Researcher: The target is an archaeal molybdopterin dinucleotide-binding domain-containing protein, with this sequence: MSSESVKVRLVSGRTLSQGRAMEKGKITQEYQDAVAICELGPKTMEALGIENGETILVKAALGKINVKAKLDKNLQEGMAFIPCGPYFNYLLDAYTQFTGMPGFKSLEATINAAPGGKILTVQEMTQKMKEEAK

The starting minibinder is: DFEEELKKMMKKYFIEQLKEQGMSEEEAEDYFNELARHIFKRFRKRLKKAKGNKKALEKFMRKIFRLMLFLAGVGEDIEELLN

Folding the sequences together gives this model.
């Protein structure tokens, strides 16, 4: 049950919550809390065996991250949503997608429940990517 | 010259990404220029080492694209984050 993997089409966009948090700075805990979420539909939440606020692992071709799940009853089945920002962008492969993809707003991903998973801060993600670029 | 060609190639993608996050085109261009300046300053030696090897250059550019795109998602405090 908790080990089930769910395939989704991951999309992004700006939310009202992150707009208000952005006015206070983008490396604050408030901003990071507002964008370190992934909205899921009811069937996906049920398949994963999770509730609002539980940690999930979102895995794409180039990377994976832990974020908080948030139920969105209006989300189209098979879709998942991460607010635009560092967590969504961490998963993108802009170089490979430069010539072959329309836009940066969606990508294929899989989702798993990740109880006890650590949600990295923007500072931690930056350091990790700096080391990988060396 | 070589770095400027790489910056031109990246710029279109990054401007589009920054505008998707709510920046005006002018703000996105200013942010990209600052981001590119910090990135190329910090990785210039590595870039020079890769320049003569097509596969090494592509591998390095993928990592730099990823870092720059991530930082485009942050949108500020580039120098603090990179130090």
């Amino acid at each position: 049950m908790s080990s089930e993997s769910v395939k989704v089409r991951l999309v992004s966009g700006r939310t009202l919550s992150q707009g208000r948090a952005m006015e206070k700075g983008k490396i604050t805990q408030e901003y990071q809390d507002a964008v370190a979420i992934c909205e899921l539909g009811p069937k996906t939440m049920e398949a994963l065996g999770i509730e609002n606020g539980e940690t999930i692992l979102v895995k794409a071709a180039l990377g994976k991250i832990n974020v908080k799940a948030k139920l969105d009853k209006n989300l189209q089945e098979g879709m998942a949503f991460i607010p635009c920002g560092p967590y969504f962008n961490y998963l993108l492969d802009a170089y490979t997608q430069f010539t072959g993809m329309p836009g940066f707003k969606s990508l294929e991903a899989t989702i798993n429940a990740a109880p006890g998973g650590k949600i990295l801060t923007v500072q931690e993600m930056t350091q990790k990517m700096k080391e990988e670029a060396k | 010259d070589f770095e400027e060609e790489l910056k031109k190639m990246m710029k279109k993608y990054f401007i589009e990404q920054l505008k998707e996050q709510g920046m005006s085109e002018e703000e996105a261009e200013d942010y990209f220029n600052e981001l590119a300046r910090h990135i190329f300053k910090r990785f210039r030696k590595r870039l020079k080492k890769a320049k003569g090897n097509k596969k090494a250059l592509e591998k390095f550019m993928r990592k730099i694209f990823r870092l720059m795109l991530f930082l485009a998602g942050v949108g500020e405090d580039i120098e603090e984050l990179l130090n």

Modeller: All structures and outcomes here are computed predictions, untested by experiment.

Researcher: What happens with arginine in place of the binder's Gln21 and leucine in place of Phe60?

Modeller: Predicted affinity is essentially unchanged, so the starting design remains the incumbent. Gln21, in the first helix, only grazes the target, whereas the longer arginine hydrogen-bonds to target Asn89. Either side chain at 60 just brushes target Ala133. Meanwhile the binder's loop loses hydrogen bonds to target Lys26, which may offset the gain.

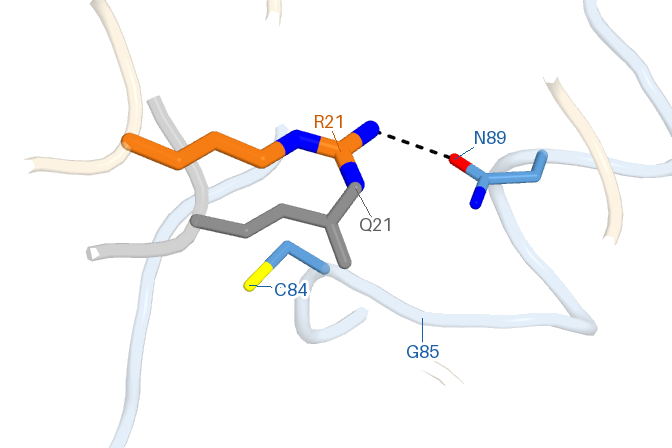
Arginine replacing Gln21 near target Cys84, Gly85 and Asn89, with the old side chain gray, the new one orange and target residues blue. Throughout, dashed lines are the polar contacts of just the one model drawn; some don't hold up in repeat predictions, and the text doesn't count them.

Researcher: What about leucine in place of Phe70 and aspartate in place of Gly73?

Modeller: That variant is less likely to bind, by the model, and has no reliable pose. Phe70, in the third helix, rests on a largely hydrophobic target patch of Pro86, Tyr90, Val122, Met125, Thr126 and Met129. Gly73, in the following loop, makes little contact. The two effects can't be separated here.

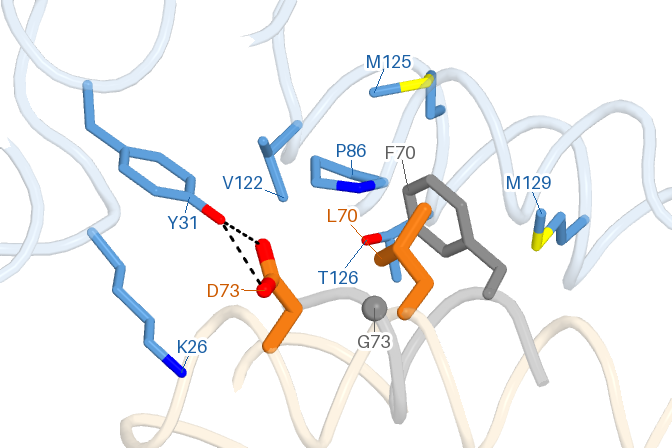
Leucine replacing Phe70 and aspartate replacing Gly73, with target Lys26, Pro86, Val122 and Met129.

Researcher: And aspartate in place of Glu16, with tyrosine in place of Phe65?

Modeller: The score puts it level with the incumbent, which stays. Neither acid at 16 has a lasting target contact. The ring at 65 keeps target Ala94 and exchanges Tyr95 for Gln97, so the added hydroxyl seems tolerated.

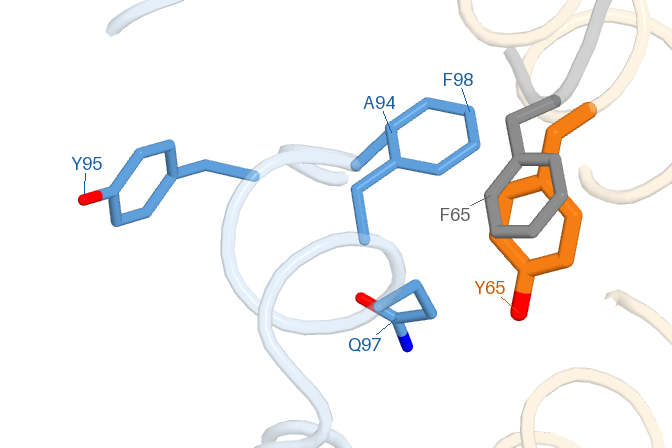
Tyrosine replacing Phe65 beside target Ala94, Tyr95, Gln97 and Phe98.

Researcher: Suppose we put isoleucine in place of Leu69 and leucine in place of Val74.

Modeller: Predicted binding hardly moves, and neither is kept. Isoleucine still touches target Asn89 but gives up Leu92, Ala94 and the backbone hydrogen bond to Asn89. Leucine at 74 covers target Pro86 and Val122 as valine does, while the backbone bond to target Lys26 passes to the binder's Gly73.

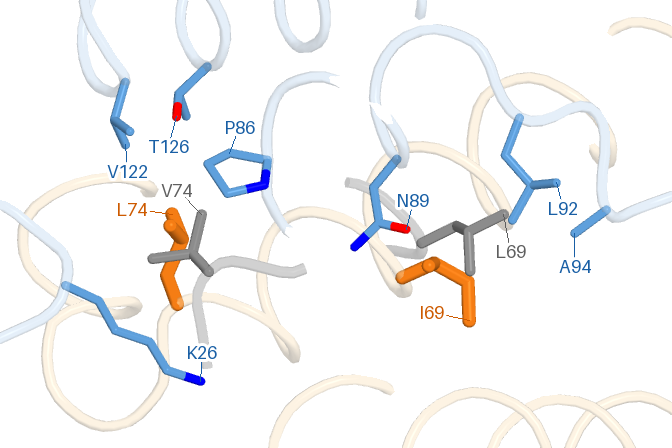
Isoleucine replacing Leu69 and leucine replacing Val74, with target Lys26, Pro86, Asn89 and Val122.

Researcher: How about glutamate in place of both Lys48 and Arg62, plus leucine in place of Phe70?

Modeller: By the model, it is about as likely to bind as the incumbent, which stands. Position 48 stays off the interface. At 62, a salt bridge to target Asp93 becomes a pairing of like charges, and Leu70 keeps its patch except for target Val122. Both look costly, so the contacts don't explain the tie.

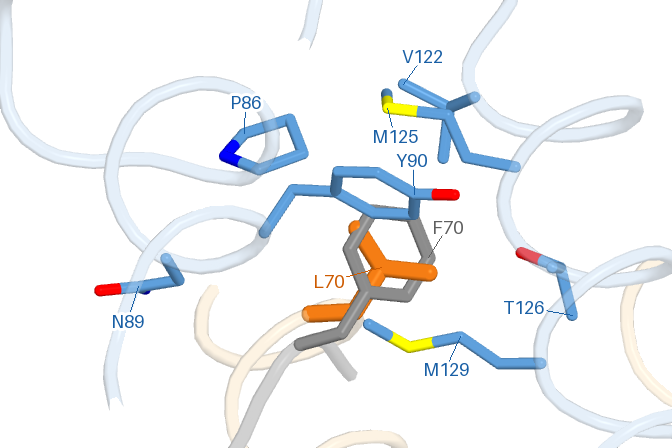
Leucine replacing Phe70 among target Pro86, Tyr90, Val122, Met125 and Met129.

Researcher: What does phenylalanine in place of Gln17 do, with aspartate in place of Gly73?

Modeller: The pair is predicted to strengthen binding, and this becomes the incumbent. Phe17 gives up glutamine's hydrogen bond to target Asn89 and finds no stable partner. Asp73 now bonds to Asn89, lies against target Gly85, and forms a salt bridge and a backbone hydrogen bond with target Lys26. A carboxylate suits this polar, positively charged spot, though neither mutation is isolated.

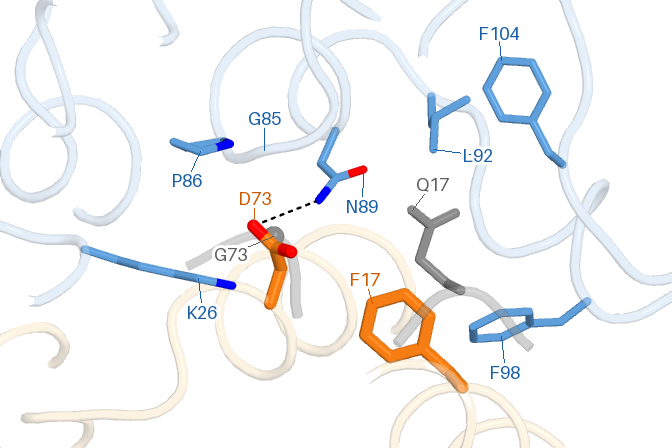
Phenylalanine replacing Gln17 and aspartate replacing Gly73, with target Lys26, Gly85, Asn89 and Phe104.

Researcher: Now take tryptophan in place of Arg66, asparagine in place of Asp73 and phenylalanine in place of Leu81.

Modeller: Predicted affinity is far lower, and the model can't place the binder with confidence. Arg66 bonds to the backbone of target Tyr90 and pairs with Glu132, a double role tryptophan can't fill. Asparagine lacks the charge that meets target Lys26, and phenylalanine adds bulk where Leu81 meets target Val122 and Gln123. Any of these could be responsible.

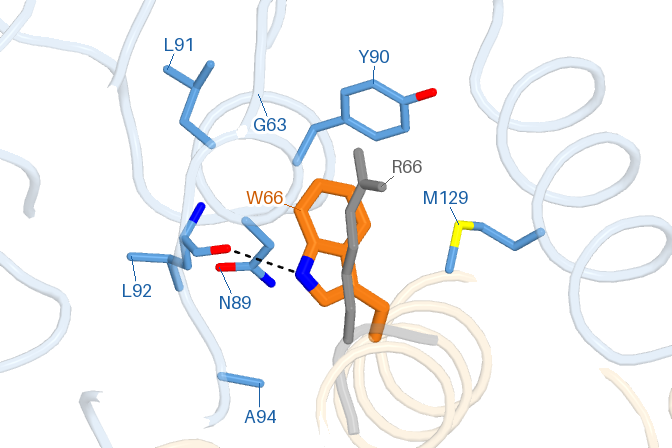
Tryptophan replacing Arg66 near target Asn89, Tyr90, Ala94 and Met129.

Researcher: What about leucine in place of Phe70 on its own?

Modeller: It is markedly inferior by the score. Leucine keeps target Pro86, Met125 and Met129 but trades Val122 for Thr126. The binder's Leu81 also loses Val122, and its Asp73 loses the bond to target Asn89. The smaller side chain may support its neighbours less well in this design, although the earlier tie shows that leucine is sometimes tolerated.

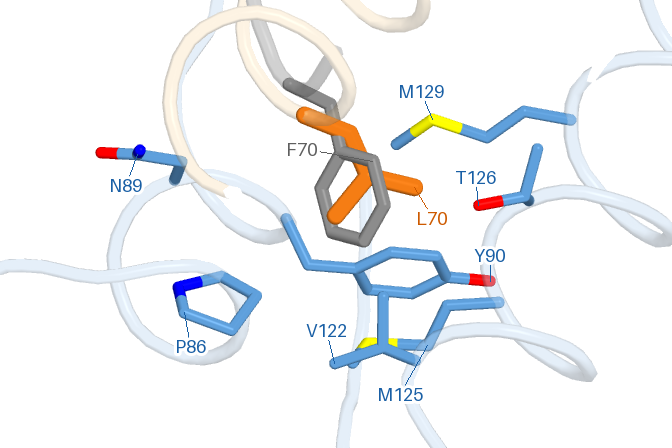
Leucine replacing Phe70 beside target Pro86, Val122, Met125, Thr126 and Met129.

Researcher: And glutamate in place of Leu71, with aspartate in place of Glu76?

Modeller: These are predicted to weaken binding greatly, leaving no dependable pose. Leu71 only skims target Thr126, so a charge there might disturb the binder's own packing. Glu76 hydrogen-bonds to the backbone of target Lys26, which a shorter acid may not reach. Both explanations are tentative.

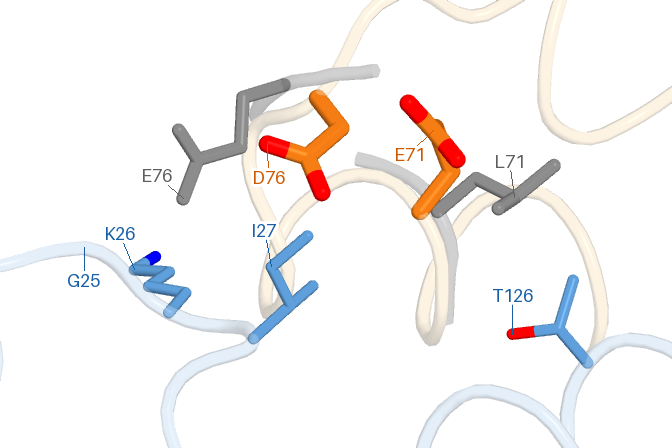
Glutamate replacing Leu71 and aspartate replacing Glu76, with target Lys26, Ile27 and Thr126.

Researcher: What comes of arginine in place of both Tyr13 and Gln21, with tyrosine in place of Val74?

Modeller: This variant is more likely to bind, by the model, and all three mutations carry forward. Arg13 lies against target Phe98, as tyrosine did. Arg21 reaches target Cys84 and hydrogen-bonds to Asn89 and, through its backbone, Arg14. Where valine makes only glancing contact in the incumbent, Tyr74 covers target Lys26, Ile27, Pro86 and Val122 and bonds to the Lys26 backbone.

The pose also shifts, bringing the binder's Leu6, Met9 and Met10 onto target Phe98, while its salt bridges to target Asp93 and Lys26 disappear. Broader packing plausibly outweighs those losses, but no single mutation can take the credit.

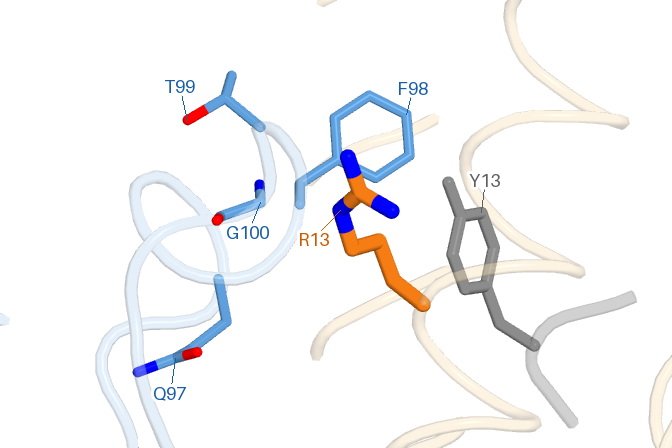
Arginine replacing Tyr13 beside target Gln97, Phe98, Thr99 and Gly100.

Researcher: How do methionine in place of Phe17 and phenylalanine in place of Glu80 fare?

Modeller: Predicted affinity is lower, so both are dropped. In the shifted pose Phe17 sits against target Leu92 and Phe104, whereas methionine touches Gln97 instead. The binder's Leu6, Met9 and Met10 also come off target Phe98. Phe80 keeps target Ile27 and adds Gln123, apparently too little to make up for the looser first helix.

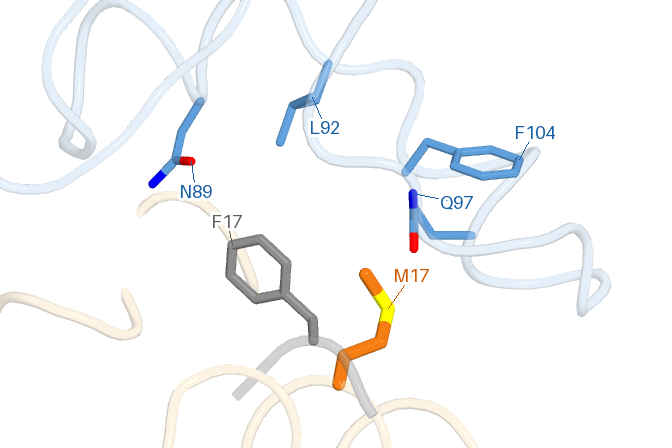
Methionine replacing Phe17 near target Leu92, Gln97 and Phe104.

Researcher: What does leucine in place of Phe70 do in this incumbent?

Modeller: The score is about the same, and Phe70 stays. Leucine loses target Tyr90 and Val122 but holds the rest of the patch. Perhaps the wider interface now cushions the loss. The cost of this mutation evidently depends on the surrounding design.

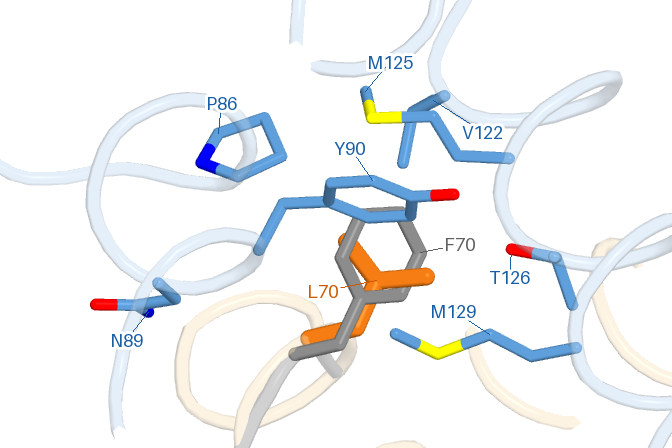
Leucine replacing Phe70 near target Pro86, Tyr90, Val122, Thr126 and Met129.

Researcher: And leucine in place of Met9?

Modeller: No real change in binding is predicted, so methionine remains. Leucine lets go of target Thr99 but still meets Phe98, suggesting that either hydrophobic side chain can cover that ring.

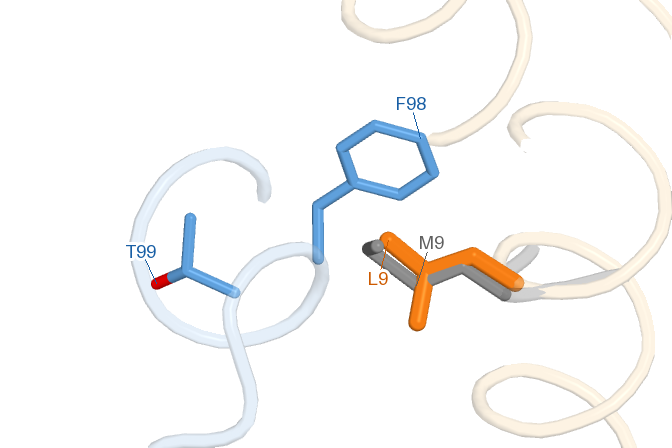
Leucine replacing Met9 beside target Phe98 and Thr99.

Researcher: What about proline in place of Gly75?

Modeller: It is superior by the score and takes over as the incumbent. Neither residue makes sustained contact with the target. Elsewhere, the binder's Arg46 gains target Lys134 and its Glu20 loses target Phe104, which doesn't explain the gain. Proline restricts backbone motion, so it may steady the loop carrying Asp73 and Tyr74.

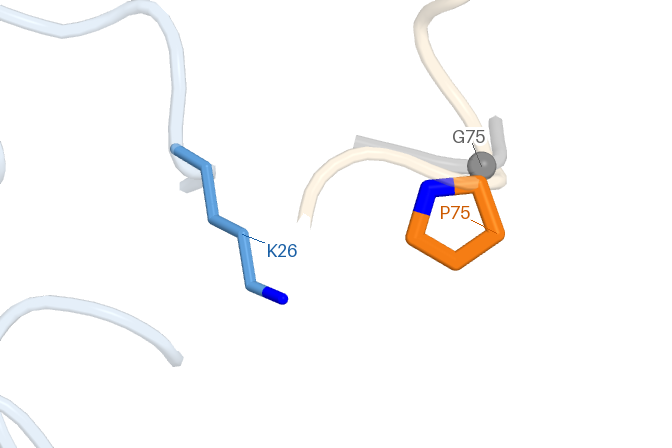
Proline replacing Gly75 near target Lys26.

Researcher: Consider tyrosine in place of Phe17, leucine in place of Phe65 and glutamate in place of Asp77.

Modeller: That combination is much less likely to bind, by the model, and yields no trustworthy pose. Tyrosine would bring a hydroxyl to the hydrophobic contact with target Leu92 and Phe104. Leucine removes the ring lying on target Ala94, Gln97 and Phe98, and glutamate lengthens the acid beside target Ile27. Their shares of the loss are unknown.

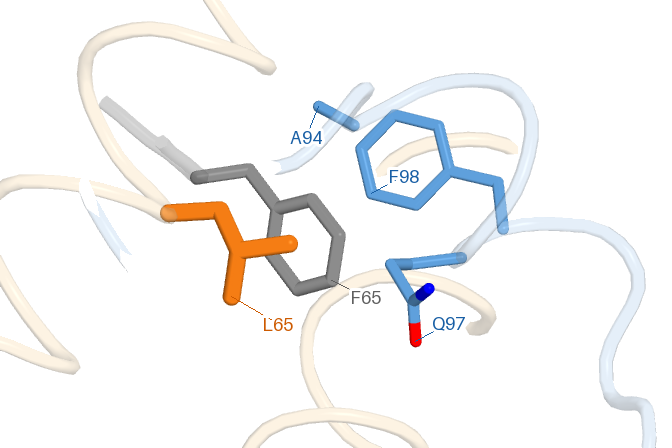
Leucine replacing Phe65 by target Ala94, Gln97 and Phe98.

Researcher: And glutamate in place of Asp77 alone?

Modeller: It is predicted to weaken binding. Both acids touch target Ile27, but the binder's Arg66 loses its packing with target Tyr90, Leu81 loses its backbone bond to target Gln127, and Arg42 comes near the like-charged target Lys130. The longer side chain may nudge the binder out of position, though the local contact doesn't show how.

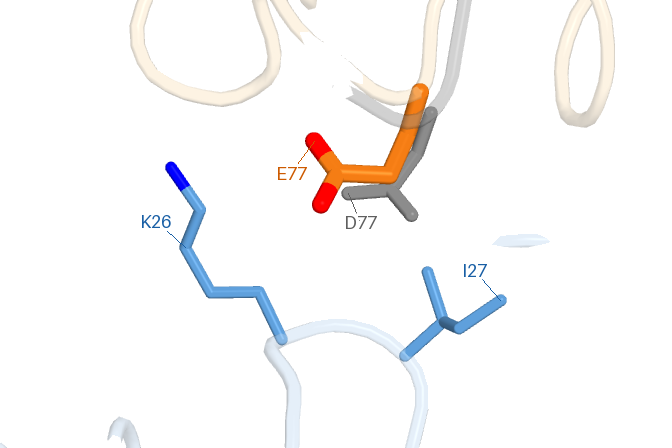
Glutamate replacing Asp77 next to target Lys26 and Ile27.

Researcher: What if lysine in place of Glu16 joins tyrosine in place of Phe17 and glutamate in place of Asp77?

Modeller: Predicted affinity drops sharply, with no convincing pose. Glu16 has no regular target partner to lose, though reversing its charge could still matter. Both variants pairing Tyr17 with Glu77 fare worse than Glu77 alone, which casts suspicion on the tyrosine without isolating it.

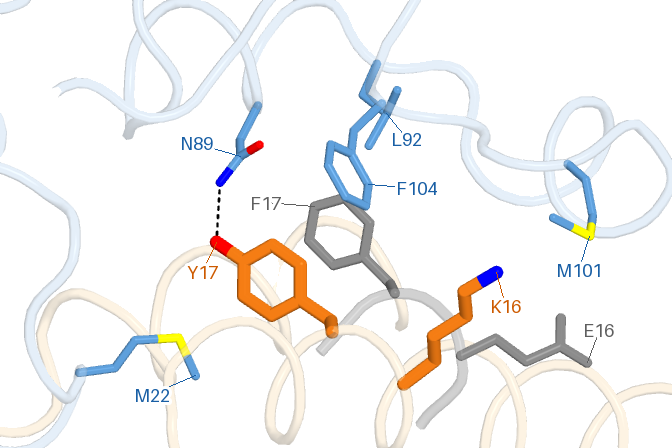
Lysine replacing Glu16 and tyrosine replacing Phe17, with target Asn89, Leu92, Met101 and Phe104.

Researcher: How about lysine in place of both Arg13 and Leu82, with leucine in place of Phe65?

Modeller: The variant is far inferior by the score. In the incumbent, Arg13 hydrogen-bonds to the side chain of target Gln97 and the backbones of Gln97 and Met101, and lies against Phe98, Gly100 and Phe104. Lysine, lacking arginine's flat, multi-donor tip, merely touches Gln97. Leu65 loses that glutamine, and Lys82 abandons leucine's hold on target Lys130, perhaps through charge repulsion. Each may contribute.

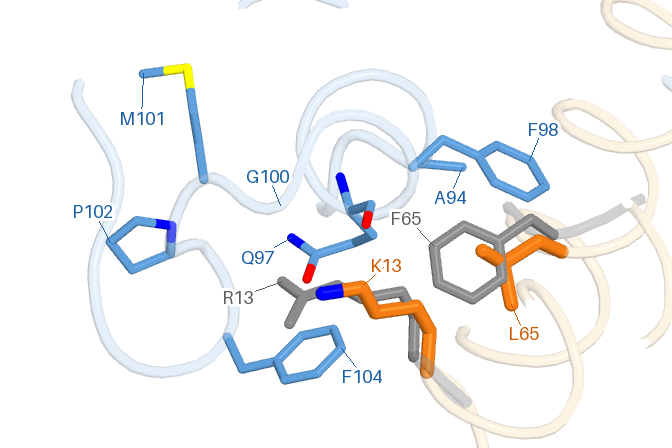
Lysine replacing Arg13 and leucine replacing Phe65, with target Ala94, Gln97, Phe98, Met101 and Phe104.

Researcher: Which design is best overall?

Modeller: The incumbent carrying Arg13, Phe17, Arg21, Asp73, Tyr74 and Pro75. It is predicted to bind far better than the start, with a confidently modelled interface. Its sequence is: DFEEELKKMMKKRFIEFLKERGMSEEEAEDYFNELARHIFKRFRKRLKKAKGNKKALEKFMRKIFRLMLFLADYPEDIEELLN

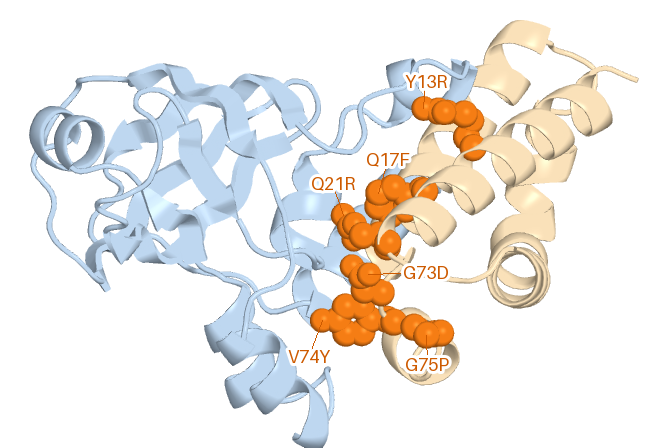
The whole final complex, with the target pale blue, the binder pale orange and side chains differing from the start as orange spheres.

Researcher: So what does this target want from a binder?

Modeller: The predictions favor hydrophobic cover on two target regions. Around target Phe98 and Phe104, that comes from the binder's Leu6, Met9, Met10, Phe17 and an aromatic ring at 65. Around target Pro86, Val122 and Met129, it comes from Phe70, Tyr74 and Leu81, with Leu82 against target Lys130 nearby.

They also favor well-placed polar groups: arginine at 13 for target Gln97 and Met101, at 21 for Asn89, and at 66 for the backbone and Glu132. The loop does best with proline at 75, aspartate at 77, and aspartate at 73, which in the final model pairs with target Arg14 and bonds to Lys26, Gly85 and Asn89.

They argue against glutamate at 77 and against leucine at 70, which ties at best. Replacing Arg13, Phe17 or Arg66, putting leucine at 65, or adding charge at 71 or 82 also looks risky, though that evidence comes only from combined mutations.